# Side-chain substitutions in a nanobody against a helix-turn-helix regulator

The target was a helix-turn-helix transcriptional regulator from Gammaproteobacteria, or possibly one domain of it: MATLTTNIRFIRLPEVIRTSGLSRSQIYRLCASGHFPQSVKLGEATAAWVEAEIQQWCAAQVAARNEQEAA

The starting binder was a nanobody (VHH): EVQVVESGGGLVQPGGSLRLSCAASGFSDSFSDYAVGWYRQAPGNQHERVAIIFFLFHTLYPDSVKGRFTISRDNAKNTGYLQMNSLKSEDTAVYYCAAYSSLDSGKAYWGQGTQVTVSS

Backbone model:
């Protein structure tokens, strides 16, 4: 079993928008196409995202741009 | 210093399979806290992410490889894997592994790449 040091924190759509810079419609479109982390259903009408997955996704976007320029 | 090294590339016929490995080392924290991504770049094309597995094992695939590629990880071995099945000539590219931490935003650790060639 891997030992995790990262706390699991759920964030709702407004914070996902602030963190990623994406609009609501972009987030749902990217989720549907497999290009953005899927939300976690916490209740019948409640969806949230794992904050660390959003951070990891953002880091991947910045890194891909930087590696493309360095190559 | 975190380092990742890809292996498992090669020449394969269409319809064949390859398994790529991404061995990671040098963590000051734990590999289990990192996401692992696989990217590819063919000549004349931009980088394409073909898979990512997050620290809690959630996976994403674009439609171009969904159903054919499977990303996995073995946290005990500090290694990520990309199983590529039903390979097509369009999959020919240099494949890169990258690791991303949620704790060190903006940092990514890339390997040197491994060539995959799908040719009859």
């Amino acid at each position: 079993m891997a030992t995790l040091t990262t706390n699991i924190r759920f964030i709702r759509l407004p914070e996902v928008i602030r963190t990623s810079g994406l609009s609501r419609s972009q987030i749902y479109r990217l989720c549907a196409s497999g290009h953005f982390p899927q939300s976690v259903k916490l209740g019948e009408a409640t969806a949230a995202w794992v904050e660390a997955e959003i951070q990891q996704w953002c880091a991947a976007q910045v890194a891909a741009r930087n590696e493309q320029e360095a190559a | 210093e975190v380092q990742v090294v890809e292996s498992g590339g090669g020449l394969v016929q269409p319809g064949g399979s390859l398994r790529l490995s991404c061995a990671a080392s040098g963590f000051s924290d734990s590999f289990s806290d990192y996401a692992v991504g696989w990217y590819r770049q063919a000549p004349g094309n931009q980088h394409e992410r073909v898979a990512i597995i997050f620290f809690l094992f959630h996976t994403l695939y674009p439609d171009s490889v969904k159903g054919r590629f499977t990303i996995s990880r073995d946290n005990a071995k500090n290694t990520g894997y990309l199983q590529m099945n039903s390979l097509k000539s369009e999959d020919t590219a240099v494949y890169y592994c990258a690791a991303y931490s949620s704790l060190d935003s903006g940092k990514a650790y890339w390997g040197q790449g491994t060539q995959v060639t799908v040719s009859s």

Residues are numbered sequentially along each chain, not by an antibody scheme. The site combined a helical stretch of the target, from Ala52 to Glu67, with loops around Thr6 and Pro37. The binder's CDR1 lay against the N-terminal loop, CDR2 reached both loops and the start of the helix, and CDR3 and framework Trp110 followed the helix. All structures and binding outcomes were computed, not measured.

Each mutant was built on and compared with the reference, meaning the best design up to that point.

## F55W

Binder Phe55, in CDR2, sat among target Thr6, Val50, Ala52 and Glu53. With tryptophan in its place, predicted affinity worsened, and the starting design remained the reference. The mutant could not be placed reliably on the target, so it is only an inference that the larger indole overfilled the space between loop and helix.

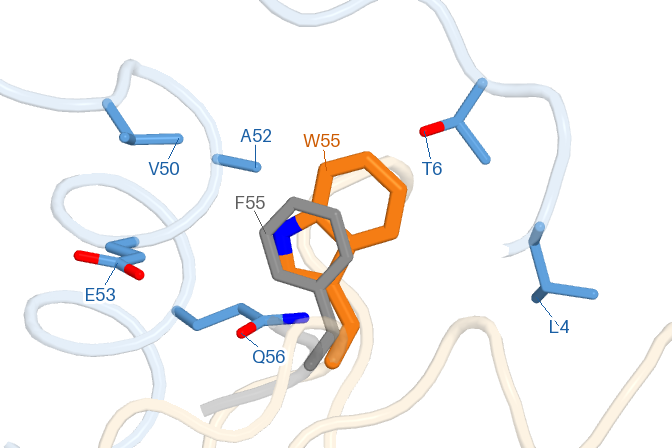
F55W near target Thr6, Val50, Ala52 and Glu53, with the old side chain gray, the new one orange and target residues blue. Here and below, any dashes link polar atoms that lie close in one sampled model; a bond that most other predictions lack is treated as absent in the text.

## S102H

In CDR3, binder Ser102 touched target Ala52 and Gln56. Engineering in a histidine gave the target a tighter predicted partner, which became the reference. His102 kept Ala52 and reached target Thr6 and Gln55, suggesting that its ring bridged loop and helix where serine was too short.

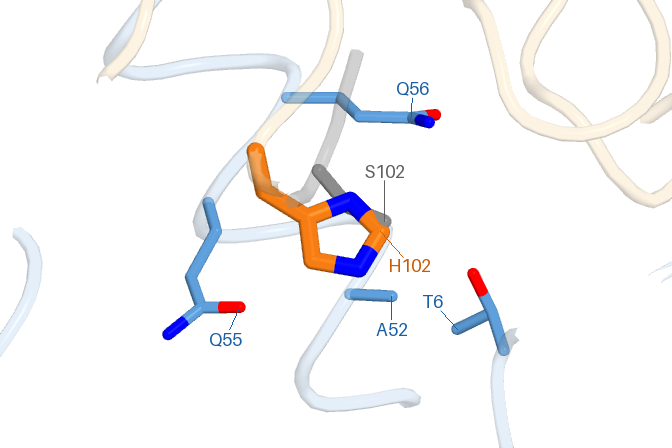
S102H beside target Thr6, Ala52, Gln55 and Gln56.

## A35Q

The methyl group of binder Ala35, in CDR1, rested against target Gln56. A35Q yielded a far looser binder in the prediction and was dropped. No dependable bound structure emerged, but glutamine plausibly needed more room than this spot against the helix offered.

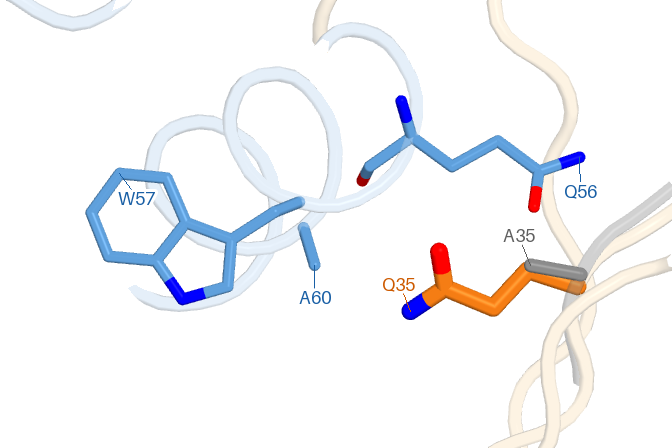
A35Q beside target Gln56, Trp57 and Ala60.

## S30G

Binder Ser30, also in CDR1, only grazed target Ala2 and Thr3. When S30G was applied, computed binding stayed about flat, and the reference was retained. Gly30 made no persistent contact, while binder Gln46 picked up target Gln68. The serine side chain apparently contributed little.

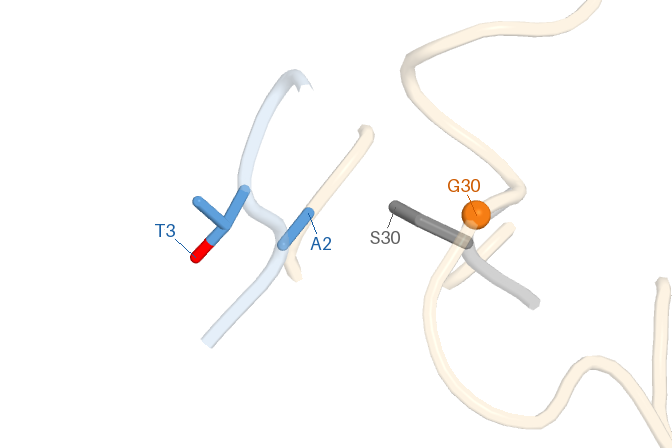
S30G near target Ala2 and Thr3.

## F54P

Binder Phe54, in CDR2, nestled among target Pro37, Glu53, Gln56 and Trp57. The computed call on F54P was far worse, so phenylalanine stayed. The mutant's placement was uncertain. Proline probably left the ring's space unfilled, and its restricted backbone may also have distorted CDR2.

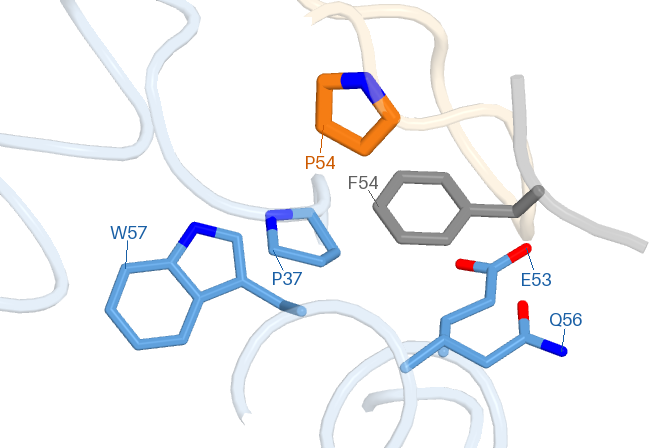
F54P overlaid on the reference pose, with target Pro37, Glu53, Gln56 and Trp57.

## S30W

This substitution put a large aromatic in place of binder Ser30, which brushed target Ala2 and Thr3. Predicted affinity was roughly maintained, and the reference did not change. Trp30 found no stable partner, although binder Tyr39 and Gln46 gained contacts with target Ala64 and Gln68, respectively. With both glycine and tryptophan tolerated, position 30 looked peripheral.

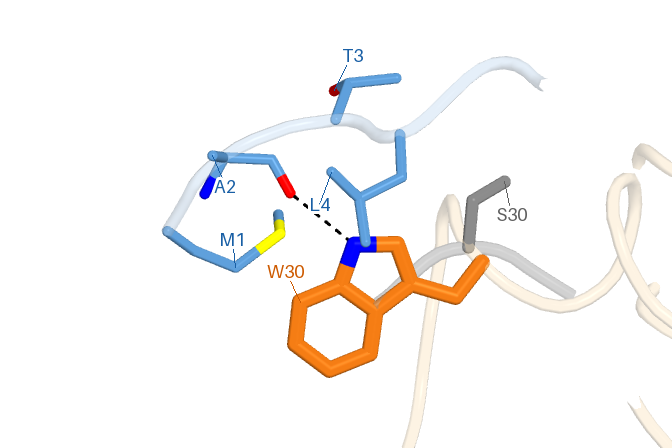
S30W near target Met1, Ala2, Thr3 and Leu4.

## Y100L

Binder Tyr100, in CDR3, lay on target Ala60 and Ala63. With leucine engineered in, the nanobody was modelled as a tighter partner, and Y100L was carried forward.

Leu100 covered target Ala59 and Ala60, whose methyl groups may suit a compact aliphatic side chain better than a phenol. Wider adjustments could also have mattered. Binder Tyr39, Gln46 and Leu56 gained target Ala64, Gln68 and Val50, respectively, while binder His58 lost target Glu53 and binder Leu60 lost target Pro37.

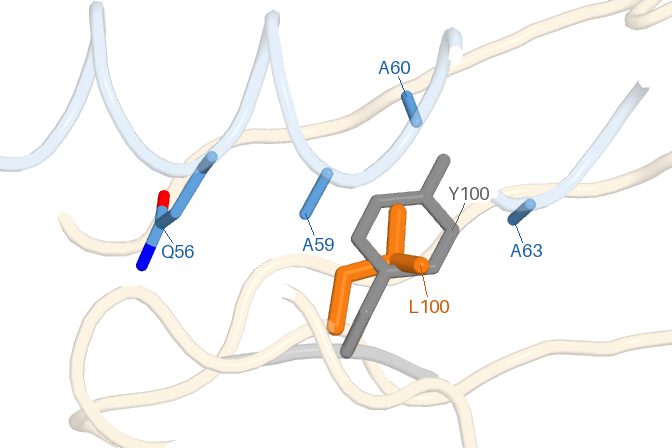
Y100L beside target Gln56, Ala59, Ala60 and Ala63.

## L56D

Binder Leu56, in CDR2, made hydrophobic contact with target Ile8 and Val50. L56D yielded a looser predicted binder and was set aside. Asp56 left those partners and sat close to target Glu53, so repulsion between the two carboxylates was a likely cost.

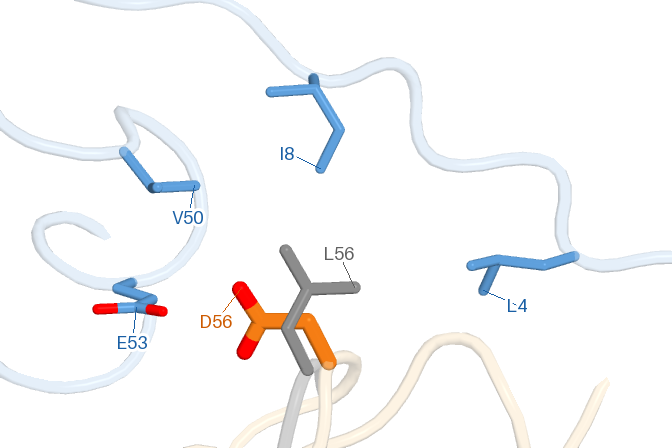
L56D near target Leu4, Ile8, Val50 and Glu53.

## L56S

The same binder leucine, against target Ile8 and Val50, was next replaced by serine. Predicted binding went up, and this mutant became the reference.

Ser56 hydrogen-bonded to target Glu53, and neighbouring binder Phe55 took over Ile8 while giving up Glu53. A few other packing contacts shifted too. Because Phe55 had made the same exchange in L56D, the likelier advantage was a small, neutral hydrogen-bond donor facing the carboxylate.

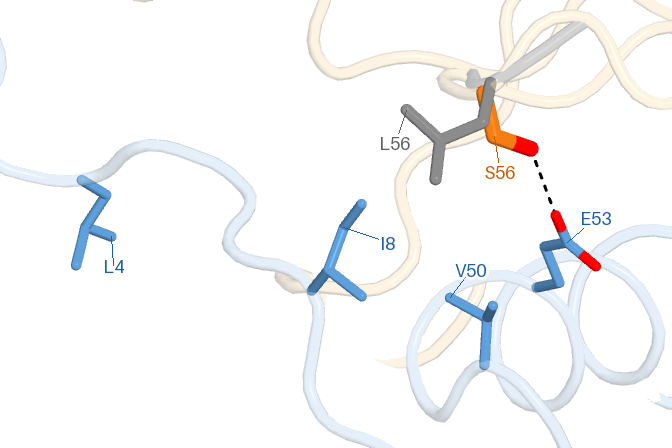
L56S near target Leu4, Ile8, Val50 and Glu53.

## A35Y/Y61H

Binder Ala35 touched target Gln56, and binder Tyr61, in CDR2, skimmed target Gly34 and His35. For the double substitution, the prediction was far worse, and neither change was kept.

Tyr35 pressed on target Gln56 and Ala60, while His61 remained marginal. Binder Pro62 and Asp63 gained contacts, but binder Tyr39 and Lys66 lost hydrogen bonds to the target backbone. Crowding at position 35 would agree with A35Q, although this mutant could not separate the two substitutions.

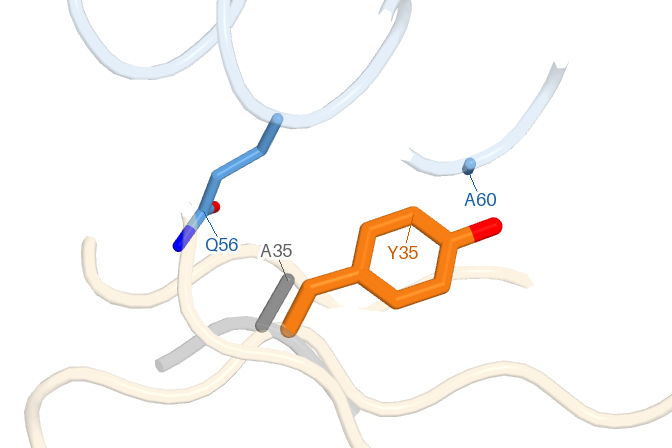
A35Y beside target Gln56 and Ala60.

## L60E

Binder Leu60, in CDR2, leaned on target Phe36 and Pro37. With glutamate there, predicted affinity worsened sharply, so leucine stayed. Glu60 touched the same two residues, but probably paid for holding a charge against a nonpolar patch. Farther away, binder His102 lost its contact with target Gln55 and a hydrogen bond that it made to target Gln56 in the reference.

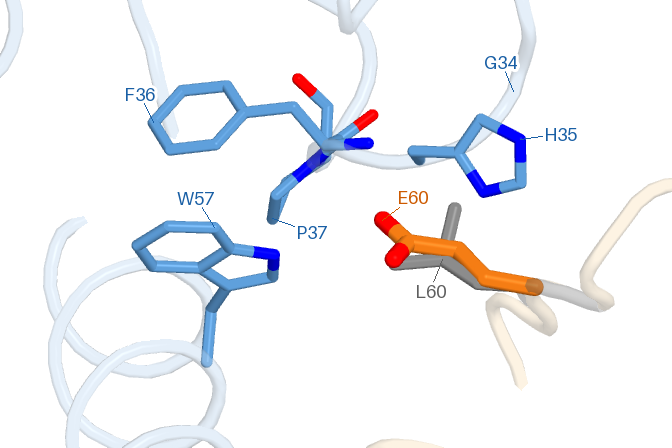
L60E near target Gly34, His35, Phe36, Pro37 and Trp57.

## D33N/L100I

Binder Asp33, in CDR1, touched target Thr5 and Thr6, hydrogen-bonding to Thr6 and, through its own backbone, to target Gln56. Binder Leu100 by now rested only on target Ala60. Engineering in both substitutions made a tighter predicted partner, and both were carried forward.

Asn33 packed less against the threonines but kept the hydrogen bonds and added one to the backbone of target Leu4. Ile100 covered target Ala59 as well as Ala60. Binder Tyr39 and Lys66 again lost their hydrogen bonds, which suggests that those were dispensable. The gain could have come from the amide, which can donate a hydrogen bond where a carboxylate cannot, from isoleucine's shape, or from both.

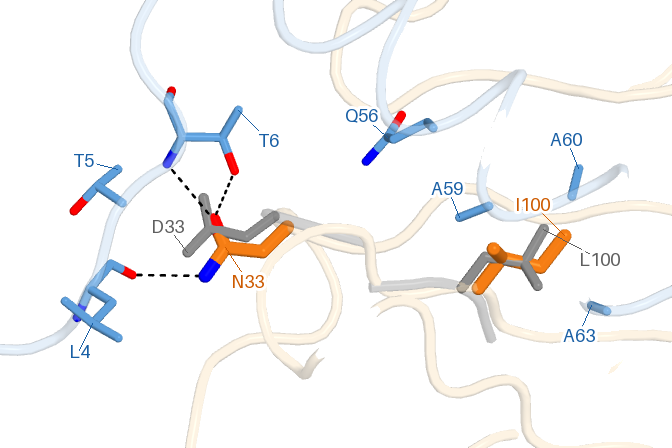
D33N/L100I with target Leu4, Thr5, Thr6, Gln56, Ala59 and Ala60.

## H102Y

Binder His102 now contacted target Thr6, Ala52, Gln55 and Gln56, with a hydrogen bond to the last. H102Y yielded a looser binder in the model and was not adopted. Tyr102 kept all four neighbours but lacked the hydrogen bond, suggesting that the placement of histidine's ring nitrogens mattered beyond packing.

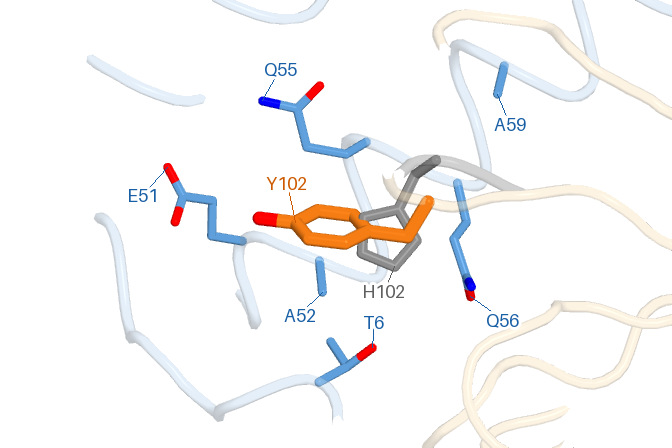
H102Y beside target Thr6, Ala52, Gln55 and Gln56.

## H102L

Leucine was then tried in place of the same histidine, which spanned target Thr6 and the helix. Computed binding went down, and histidine stayed. Leu102 touched only target Gln55 and Gln56. Like tyrosine, it made no hydrogen bond to Gln56, a plausible common cause of both declines.

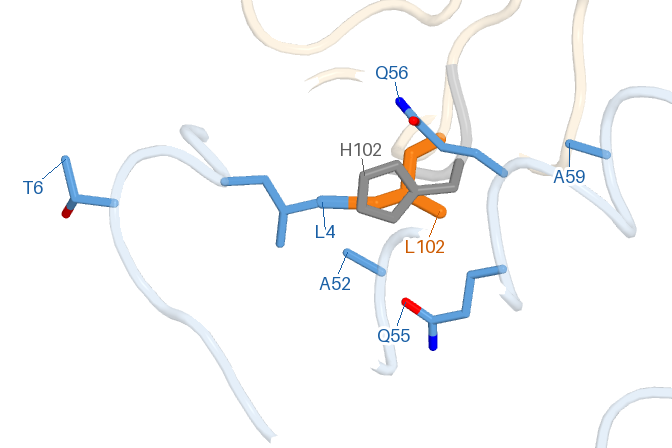
H102L beside target Thr6, Ala52, Gln55 and Gln56.

## Y34W

Binder Tyr34, in CDR1, made only glancing contact with target Gln56. The computed call on Y34W was no real difference, and the reference stood. Trp34 was just as lightly engaged, so its extra surface probably went unused.

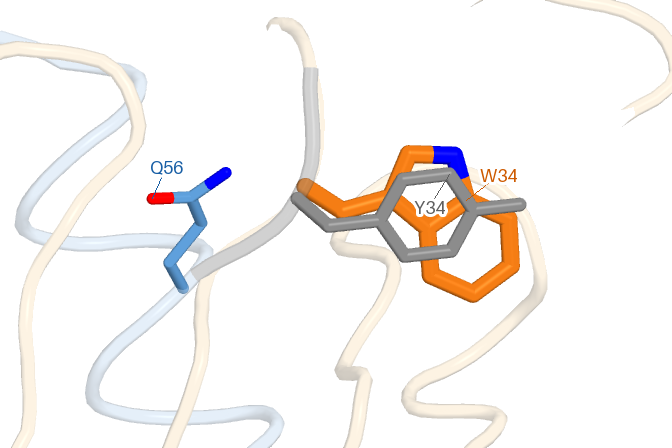
Y34W near target Gln56.

## F54L

Binder Phe54 still met target Pro37, Glu53, Gln56 and Trp57. With leucine substituted, predicted affinity worsened, and the mutant was dropped. Leu54 retained only Glu53, and a few contacts gained elsewhere did not compensate. Hydrophobicity alone seemed insufficient without the ring's reach and flat face.

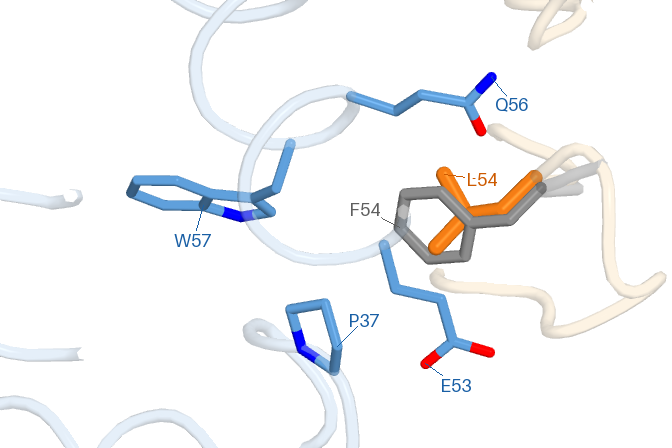
F54L among target Pro37, Glu53, Gln56 and Trp57.

## F54I/S56Y

This mutant replaced both binder Phe54, with its four target neighbours, and binder Ser56, the hydrogen-bond partner of target Glu53. The pair yielded a far looser predicted binder and was discarded. There was no trustworthy complex from which to read contacts. Losing the ring would fit the other results at position 54, but the bulky tyrosine may have contributed as well.

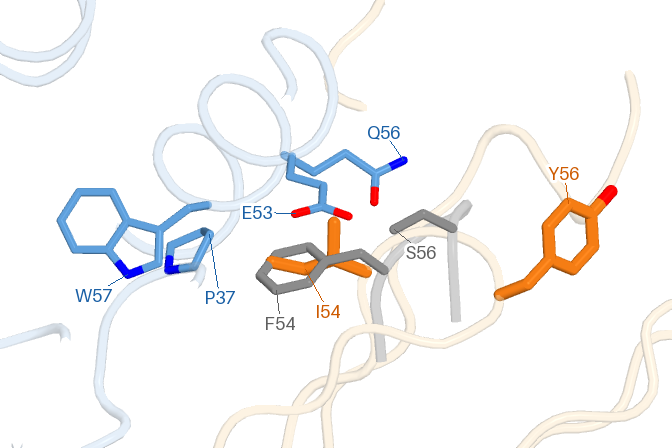
F54I/S56Y with target Pro37, Glu53, Gln56 and Trp57.

## S56R

Here binder Ser56, hydrogen-bonded to target Glu53, was changed alone. When S56R was applied, predicted binding went down steeply, so serine stayed.

Despite their opposite charges, Arg56 formed no salt bridge with Glu53. It reached target Ile8 and the backbone of Thr6 instead, while binder Phe55 lost Ile8 and binder His102 lost its hydrogen bond to target Gln56. The long side chain probably disturbed its neighbours as well as giving up serine's bond.

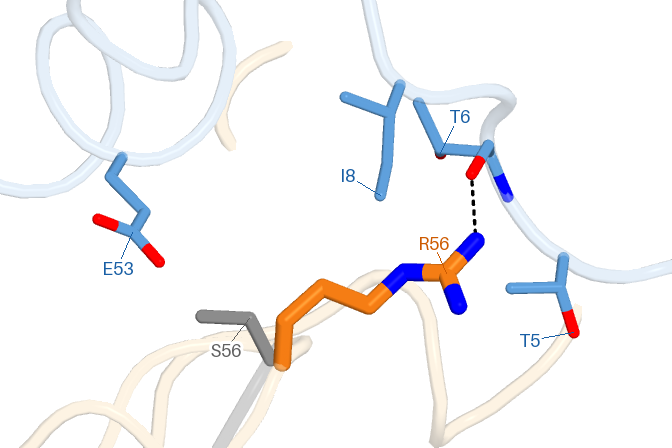
S56R near target Thr5, Thr6, Ile8 and Glu53.

## D33N/L56S/Y100I/S102H and the target's preferences

The best design overall carried these four substitutions and was predicted to bind far better than the start: EVQVVESGGGLVQPGGSLRLSCAASGFSDSFSNYAVGWYRQAPGNQHERVAIIFFSFHTLYPDSVKGRFTISRDNAKNTGYLQMNSLKSEDTAVYYCAAISHLDSGKAYWGQGTQVTVSS

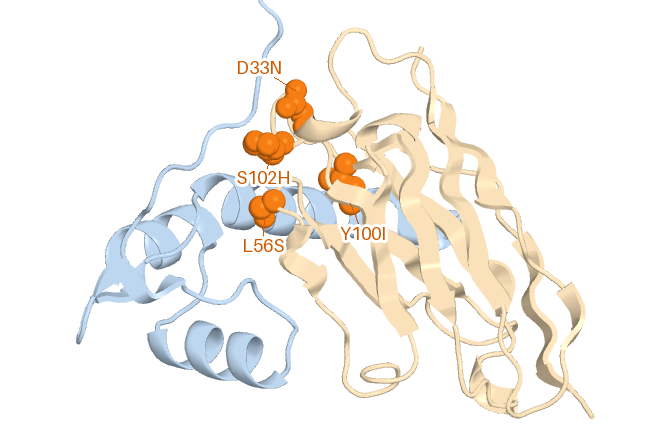
The whole final complex, with the target pale blue, the binder pale orange and side chains that differ from the start as orange spheres.

This confidently modelled interface centred on target Glu53 and Gln56. In the binder's CDR2, the predictions favored phenylalanine at 54 and 55 to join the target's loops to its helix, a small neutral donor at 56 for Glu53, and nonpolar leucine at 60 against Phe36 and Pro37. In CDR3, they favored a branched aliphatic residue at 100 over target Ala59 and Ala60, and histidine at 102 for both packing and a hydrogen bond. In CDR1, they favored alanine at 35 and asparagine at 33, though the latter was tested only alongside Ile100. Binder Arg49, His58 and Trp110 also contacted the target but were never varied.

The predictions argued against bulk at binder position 35, loss of the ring at 54, tryptophan at 55, aspartate or arginine at 56, glutamate at 60, and tyrosine or leucine at 102. They were largely indifferent to the substitutions tried at 30 and 34.